Side-chain edits in a minibinder against a Methanoculleus DUF2769 protein

The target was the DUF2769 domain-containing protein from Methanoculleus, with the sequence: MRRAAPGLAAREEQERQDALKALREICICPGCPTYNVCAEQAAEKFFCAEGGSTVCIQGEHGCLCPDCPVHAEMGLSHRSFCTRDSETVQGYGTPER

The starting design was a minibinder of 92 residues: SEQMQIKKIIAMLAILRKLARRLVLAYLAAGMSLSAKVQRKIKKRLMPVQRKYLKKNPDALRYIKENPGGINMERVVNTLIRKVIRKVREQQ

Predicted complex (target, then binder):
Amino acid sequence: MRRAAPGLAAREEQERQDALKALREICICPGCPTYNVCAEQAAEKFFCAEGGSTVCIQGEHGCLCPDCPVHAEMGLSHRSFCTRDSETVQGYGTPER
Amino acid sequence: SEQMQIKKIIAMLAILRKLARRLVLAYLAAGMSLSAKVQRKIKKRLMPVQRKYLKKNPDALRYIKENPGGINMERVVNTLIRKVIRKVREQQ
Repeated sequence: MRRAAPGLAAREEQERQDALKALREICICPGCPTYNVCAEQAAEKFFCAEGGSTVCIQGEHGCLCPDCPVHAEMGLSHRSFCTRDSETVQGYGTPER
Repeated sequence: SEQMQIKKIIAMLAILRKLARRLVLAYLAAGMSLSAKVQRKIKKRLMPVQRKYLKKNPDALRYIKENPGGINMERVVNTLIRKVIRKVREQQ
């Protein structure tokens, strides 16, 4: 985003939220071998941006994130998120398990 | 059953999320930032509620404790608080 003015910052934030909403809709986490009925019923997905599973996903059984179009589009640097928390949290150097 | 464990977990998360959201909005209305210190205060309010729920609902407690990945009651609350804060900030 190229804008820096205060009114433009609010507009840029809305555009960012709209883009995240669109990416959330194409999230492939529900099809991942690690995903489960608990996470589905809790409506958890898009862990890379929304944060890790609170309790439902407790271990990995394969991971689709390296091949995920959302991962590529967002330019994510970390390998997995559902058990390790979001990209932003992992970027602070203290990922939680 | 696993279905009962999941049902109890979902119900617990709904209770904790509702309280966390109320507290987050209250701190924001008071003009406070959602600092690590404020998050620790919210955690101190949520932990007793979680403990009481798990004591009354052993199926949910079993689901949490049978986790080889090391998820514990504090991590559940910490993760929940962060996700609630993120969602509240998105709606502002």

All structures and outcomes described here were computed, and none was confirmed by experiment.

The first variant, I9V/I10V, was predicted to bind about as well as the starting design, which remained the current lead. Both edits shortened an isoleucine in the binder's first helix. I9 had rested against target V55, whereas V9 only grazed target C38 and V55; V10 kept the packing of I10 on target Q41 and A42. A hydrogen bond from binder R75 to the backbone of target T83 also disappeared. Slightly smaller hydrophobic side chains thus seemed tolerable here.

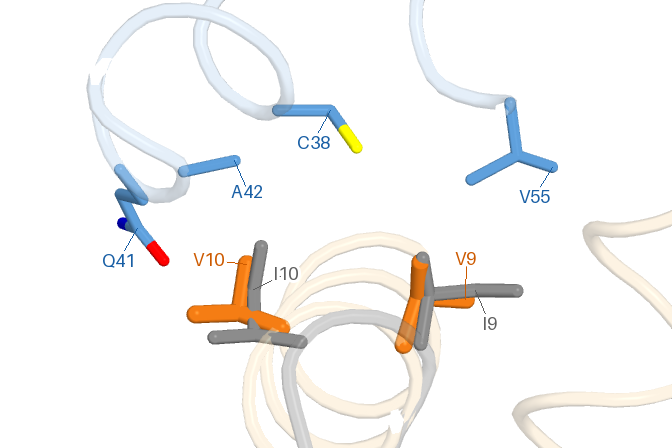
I9V/I10V beside target C38, Q41, A42 and V55, with old side chains in gray, new ones in orange and target residues in blue. Here and below, any dashes link polar atoms that lie close in one sampled model; a bond that most other predictions lack is treated as absent in the text.

Given Y53F, the binder was expected to bind much as before, and the edit was not kept. It removed a hydroxyl in the second helix, where neither ring made lasting contact with the target. Elsewhere, binder L13 gained packing on target T54, while binder I9 lost its packing on target V55.

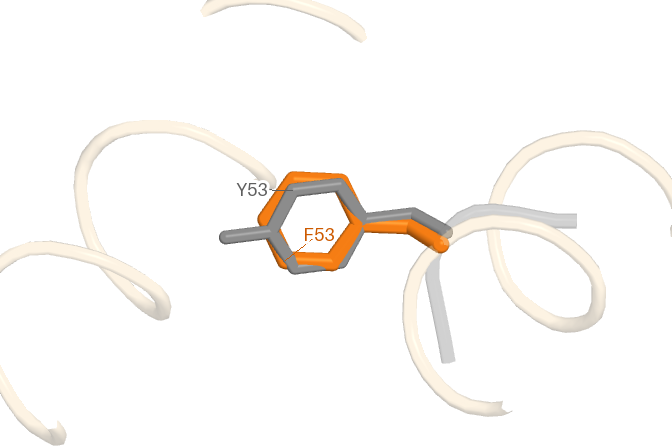
Y53F, with no target residue near enough to be drawn.

Against the current lead, I6G lost heavily on predicted binding. In the first helix, I6 had packed against V37 and C38 of a target helix, and with glycine the binder could not be placed reliably on the target. Glycine offers no side chain for hydrophobic packing and also tends to destabilize helices, so either effect could have been responsible.

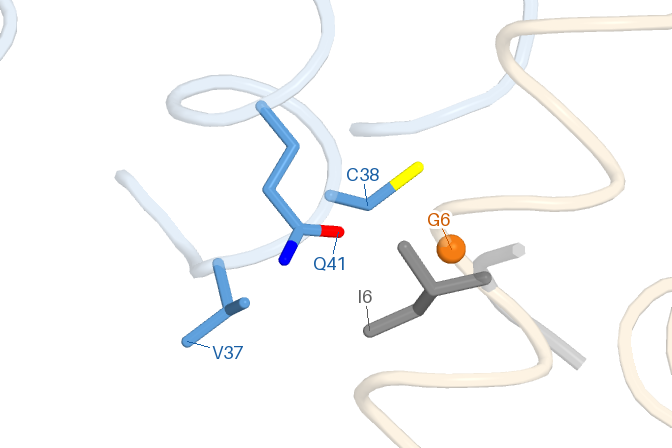
I6G with target V37, C38 and Q41.

The predicted outcome for N78D, relative to the current lead, was essentially no change, and it was set aside. Neither the asparagine nor the aspartate at this site in the fourth helix engaged the target consistently, which probably explained why the added negative charge mattered little.

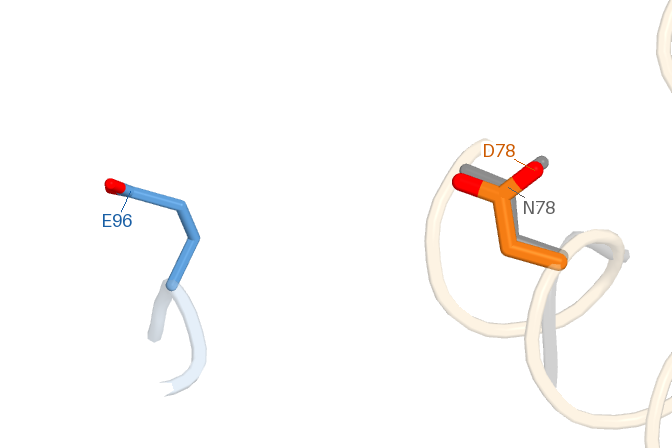
N78D with target E96.

With K83Q, the binder was expected to bind far worse than the current lead. K83, in the fourth helix, had formed a salt bridge with target E44 and a hydrogen bond to the backbone of target G52. The variant had no dependable bound arrangement. Glutamine can donate hydrogen bonds but is shorter and neutral, suggesting that the site depended on the reach or positive charge of lysine.

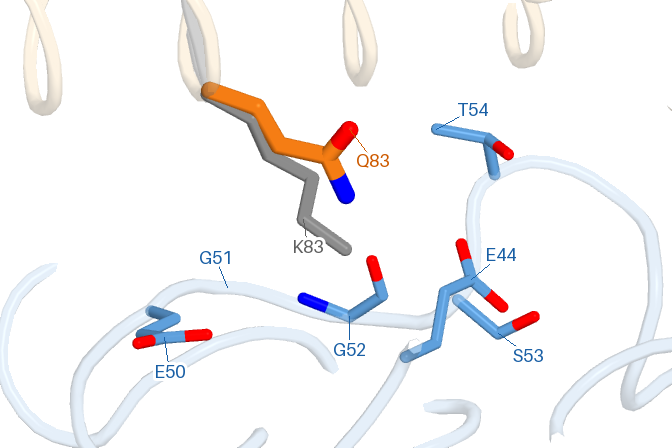
K83Q laid onto the earlier design's pose, with target E44 and E50 through T54.

Set against the current lead, R82Y lost on modelled binding. The arginine, also in the fourth helix, had made a salt bridge with target D85. Tyrosine instead lay against target E50, G51 and V89 and formed a hydrogen bond with target S86. On this acidic surface, the new contacts apparently did not make up for the lost charge pairing.

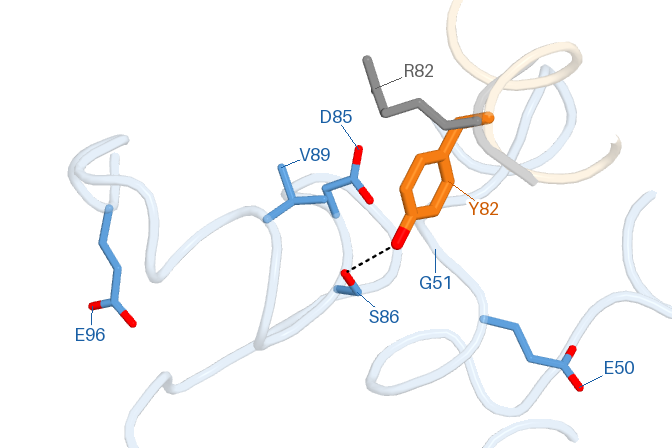
R82Y among target E50, G51, D85, S86, V89 and E96.

For Y63R/R82W, the computed result was a large loss relative to the current lead. Y63, in the third helix, had packed against target C38 and donated a hydrogen bond to the backbone of target C56, while its own backbone bonded to target Q58. Tryptophan at binder position 82 could not reproduce the salt bridge to target D85. No convincing complex emerged, and the loss could not be divided between the edits.

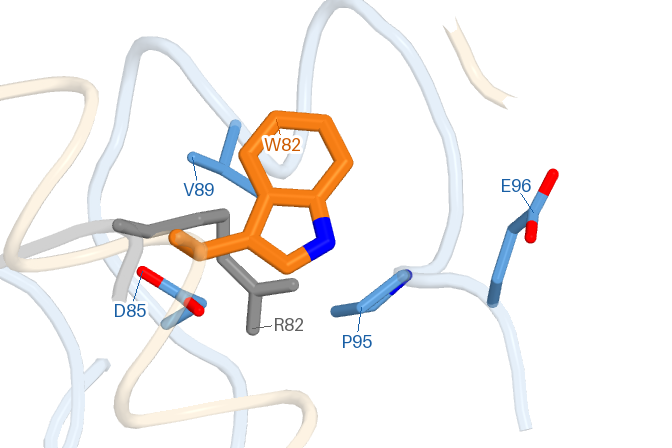
The R82W edit with target D85, V89, P95 and E96.

A binder carrying Y63I/R75D was predicted to bind much more poorly than the current lead, and its placement became uncertain. Isoleucine lacked the ring and hydroxyl that Y63 had presented to target C38 and C56. In the fourth helix, aspartate replaced the arginine that had bonded to the backbone of target T83, bringing negative charge toward an acidic region. Either edit might have done the damage.

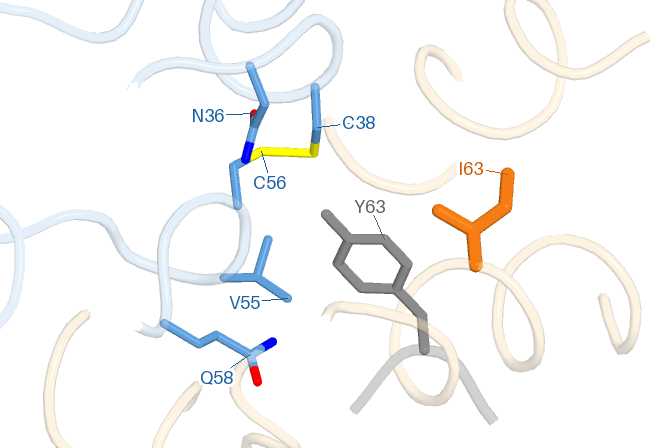
The Y63I edit with target N36, C38, V55, C56 and Q58.

Against the current lead, Y53F/T79R won on predicted binding, and both edits were carried forward. Binder position 53 still had no stable target contact. In the fourth helix, T79 had simply packed against target T54, whereas R79 lay against target G52 and T54, donated hydrogen bonds to the backbones of S53 and T83, and formed salt bridges with D85 and E96. Since Y53F alone had been neutral, the gain probably came from the arginine, whose long, charged side chain suited both the loop carbonyls and the acidic residues.

Neighbouring contacts shifted as well. Binder V76 and K83 gained packing on target T54, and K83 bonded to the backbone of target G51 while giving up its salt bridge with target E44. Binder R75 lost its bond to target T83. Neither lost interaction therefore appeared indispensable.

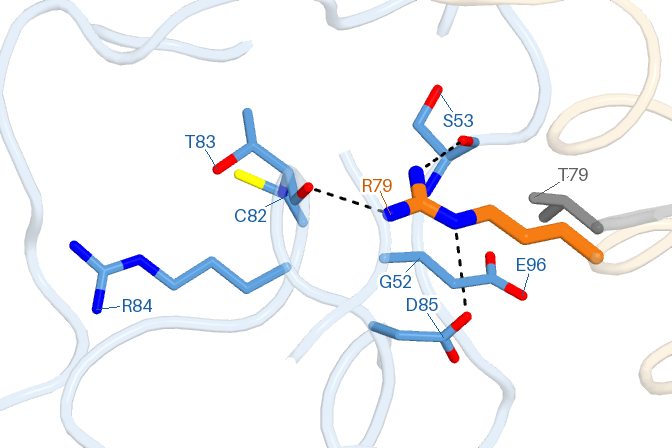
The T79R edit with target G52, S53, T83, D85 and E96.

The predicted outcome for E90H, compared with the new current lead, was a loss. E90, near the end of the fourth helix, had sat close to the like charge of target E50. Histidine removed that pairing and both packed against and hydrogen-bonded to target Q17. These changes looked favourable, so the contacts did not explain the result.

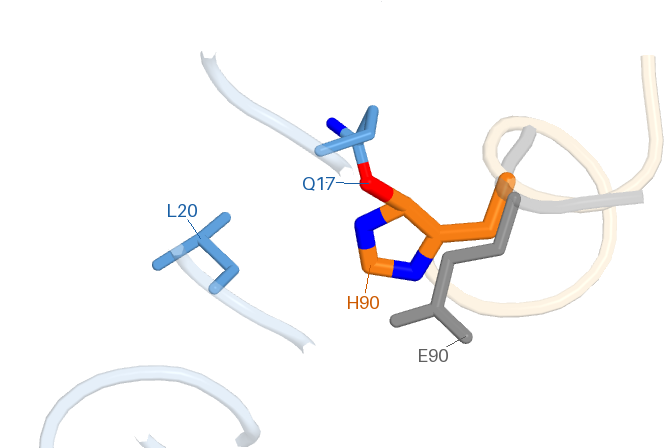
E90H with target Q17 and L20.

Given N72D, the binder was expected to bind about as well as the current lead, which was retained. The site lay in the loop before the fourth helix, and neither residue held a persistent target contact. Binder Y63 ceased to pack against target C38, at no evident cost.

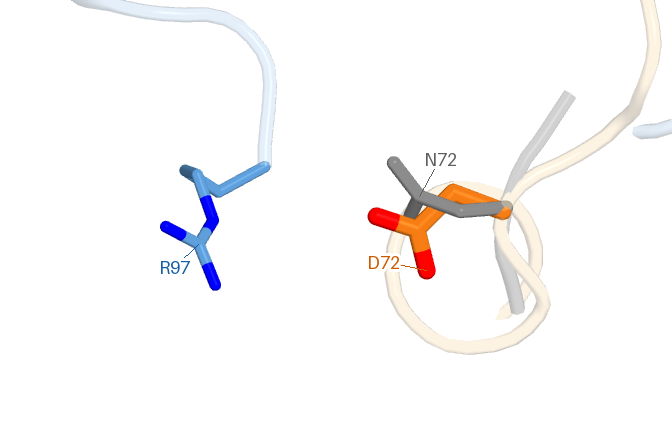
N72D with target R97.

Compared with the current lead, R79H fell far behind in predicted binding. It removed the arginine that had linked the backbones of target S53 and T83 with the carboxylates of target D85 and E96, and no reliable binding mode was found. Histidine is shorter and mostly neutral, and probably could not span these groups. Because threonine had supported a defined complex in the starting design, the ring may also have fitted poorly.

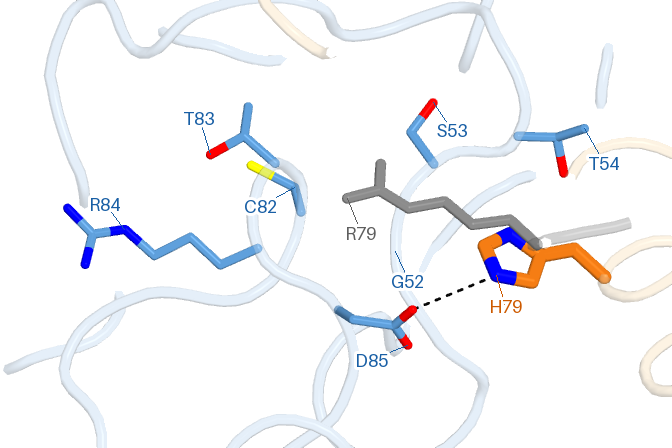
R79H with target G52, S53, T54, T83 and D85.

For L25K, the computed result was a draw with the current lead, and the edit was not adopted. Neither leucine nor lysine at this position in the first helix made sustained contact with the target. Extra positive charge seemed to bring no benefit where it had no partner.

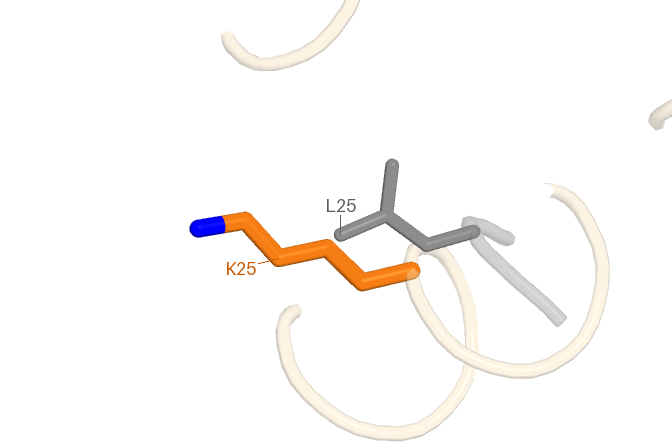
L25K, with no target residue within drawing distance.

With Y63R/K83P, the binder was predicted to bind far worse than the current lead. Y63 had rested on target C38, while K83 had bonded to the backbones of target G51 and G52 and packed against T54. The variant could not be positioned with confidence. Proline could not supply those bonds and may have distorted the fourth helix, although its effect was not separated from that of Y63R.

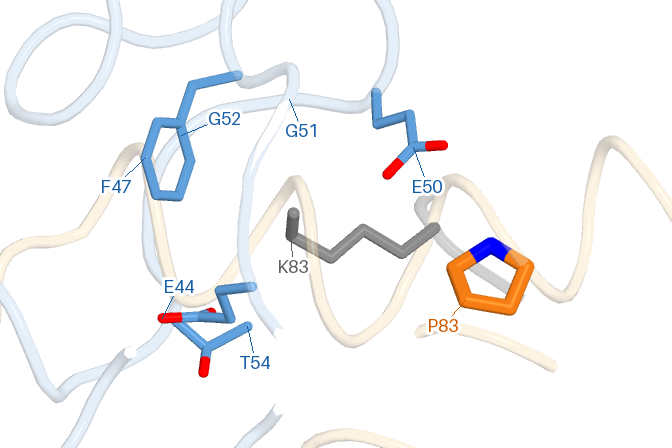
The K83P edit laid onto the earlier design's pose, with target E44, F47, E50, G51, G52 and T54.

Against the current lead, N67F/K83V lost by a wide margin in modelled binding and gave no well-defined complex. N67, in the third helix, had lain against target Q58 and was exchanged for a bulky ring. Valine could not replace the hydrogen bonds from K83 to target G51 and G52. The result agreed with the sensitivity seen for K83Q alone, but a contribution from N67F remained possible.

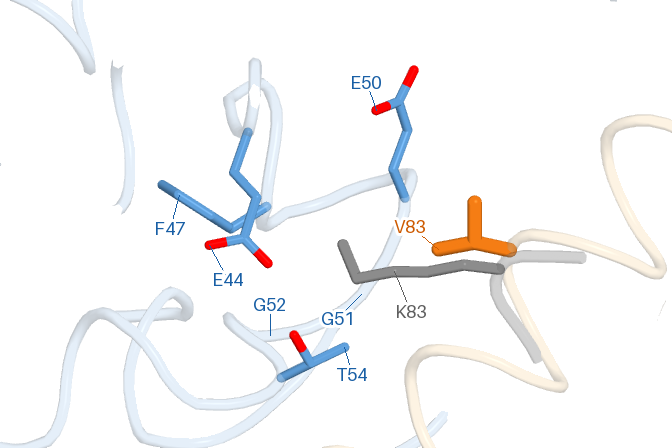
The K83V edit laid onto the earlier design's pose, with target E44, F47, E50, G51, G52 and T54.

The predicted outcome for P68L was a large gain, and this variant became the current lead. In the third helix, P68 had only brushed target Q58 and G59, whereas L68 packed against target C38 and C56. Binder K83 also gained a hydrogen bond to the backbone of target E50. Packing was lost between binder Y63 and target C38, binder N67 and target Q58, and binder R79 and target T54. Leucine plausibly covered the nonpolar cysteine surface better than the earlier arrangement had, and removing the proline may also have let the helix settle differently.

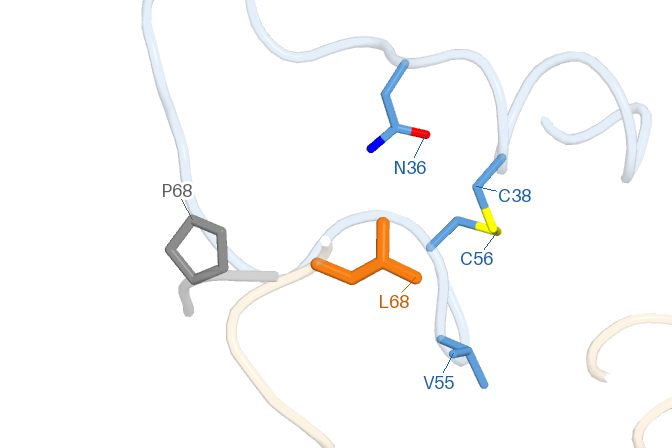
P68L, with the old binder laid onto the new pose, beside target N36, C38, V55 and C56.

A binder given L13H/R75D was expected to bind much more weakly than the current lead. L13, in the first helix, had packed against target V55; histidine kept that contact and added packing and a hydrogen bond with target T54. R75 had only skimmed target Q58 and E96, and D75 scarcely reached target R97. Elsewhere, binder I64 and V76 lost their packing on target V55, and binder R79 lost its salt bridge with target D85. A polar ring may have disturbed the hydrophobic cluster, or the aspartate the charged network, but neither edit was tested alone.

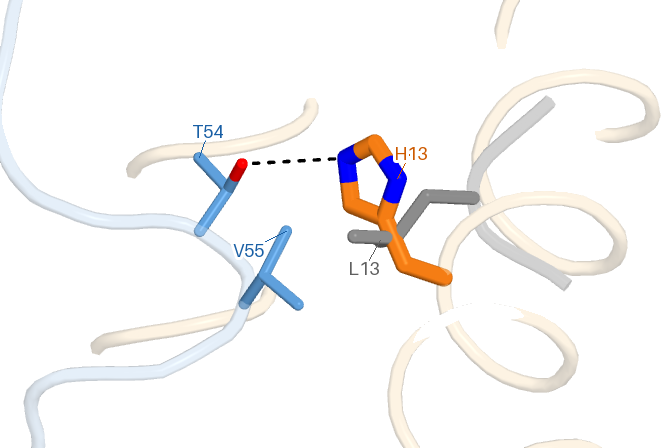
The L13H edit with target T54 and V55.

Set against the current lead, L80Y lost on predicted binding and was not kept. L80, in the fourth helix, had made only marginal contact with target T54. Tyrosine packed against that residue, and binder R75 gained a hydrogen bond to target Q58, but binder L13 came away from target V55. The larger ring may have made its own contact at the expense of the fit around target V55.

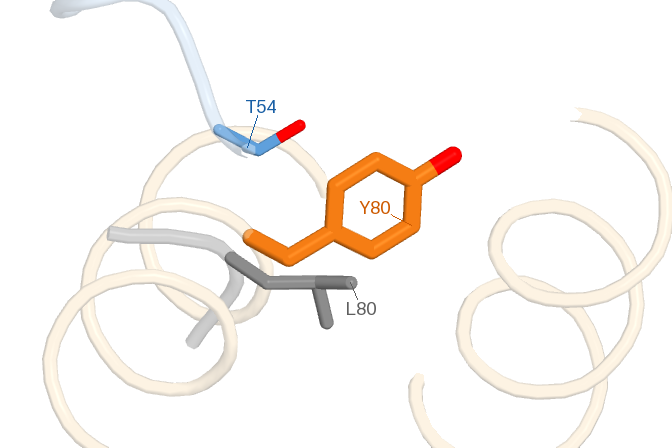
L80Y with target T54.

The best design overall carried Y53F/P68L/T79R. It was predicted to bind far better than the starting design, with a confidently modelled interface, and had the sequence: SEQMQIKKIIAMLAILRKLARRLVLAYLAAGMSLSAKVQRKIKKRLMPVQRKFLKKNPDALRYIKENLGGINMERVVNRLIRKVIRKVREQQ

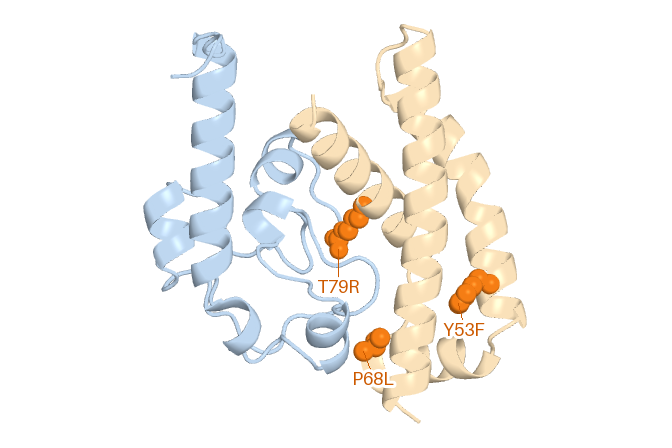
The final complex, with the target in pale blue, the binder in pale orange and the side chains changed by Y53F/P68L/T79R as orange spheres.

Taken together, the predictions favoured hydrophobic cover for the target surface around V37, C38, V55 and C56. Binder I6 and L68 had the clearest support, since I6G alone caused a large loss and P68L alone a large gain. Binder I9, L13, I64 and V76 surrounded target V55, and binder I10 lay against target Q41 and A42. Aliphatic side chains appeared to suit these positions, with valine tolerated at 9 and 10.

Along the binder's fourth helix, the predictions favoured long, positively charged side chains able to reach backbone carbonyls and acidic groups. R79 and R82 paired with target D85 and E96, K83 bonded to the backbone of target E50 through G52, and R86, which was never edited, bonded to that of target A49 and E50. The single edits to avoid, by these predictions, were glycine at binder position 6, histidine at 79 and glutamine at 83, followed by tyrosine at 80 or 82 and histidine at 90. Edits at binder L13, Y63, N67 and R75 lost only in combination, leaving their individual requirements unresolved, while those at 25, 53, 72 and 78 made little difference. New contacts were not sufficient in themselves: the favoured designs added them while preserving both the packing around target V55 and the salt bridges to target D85.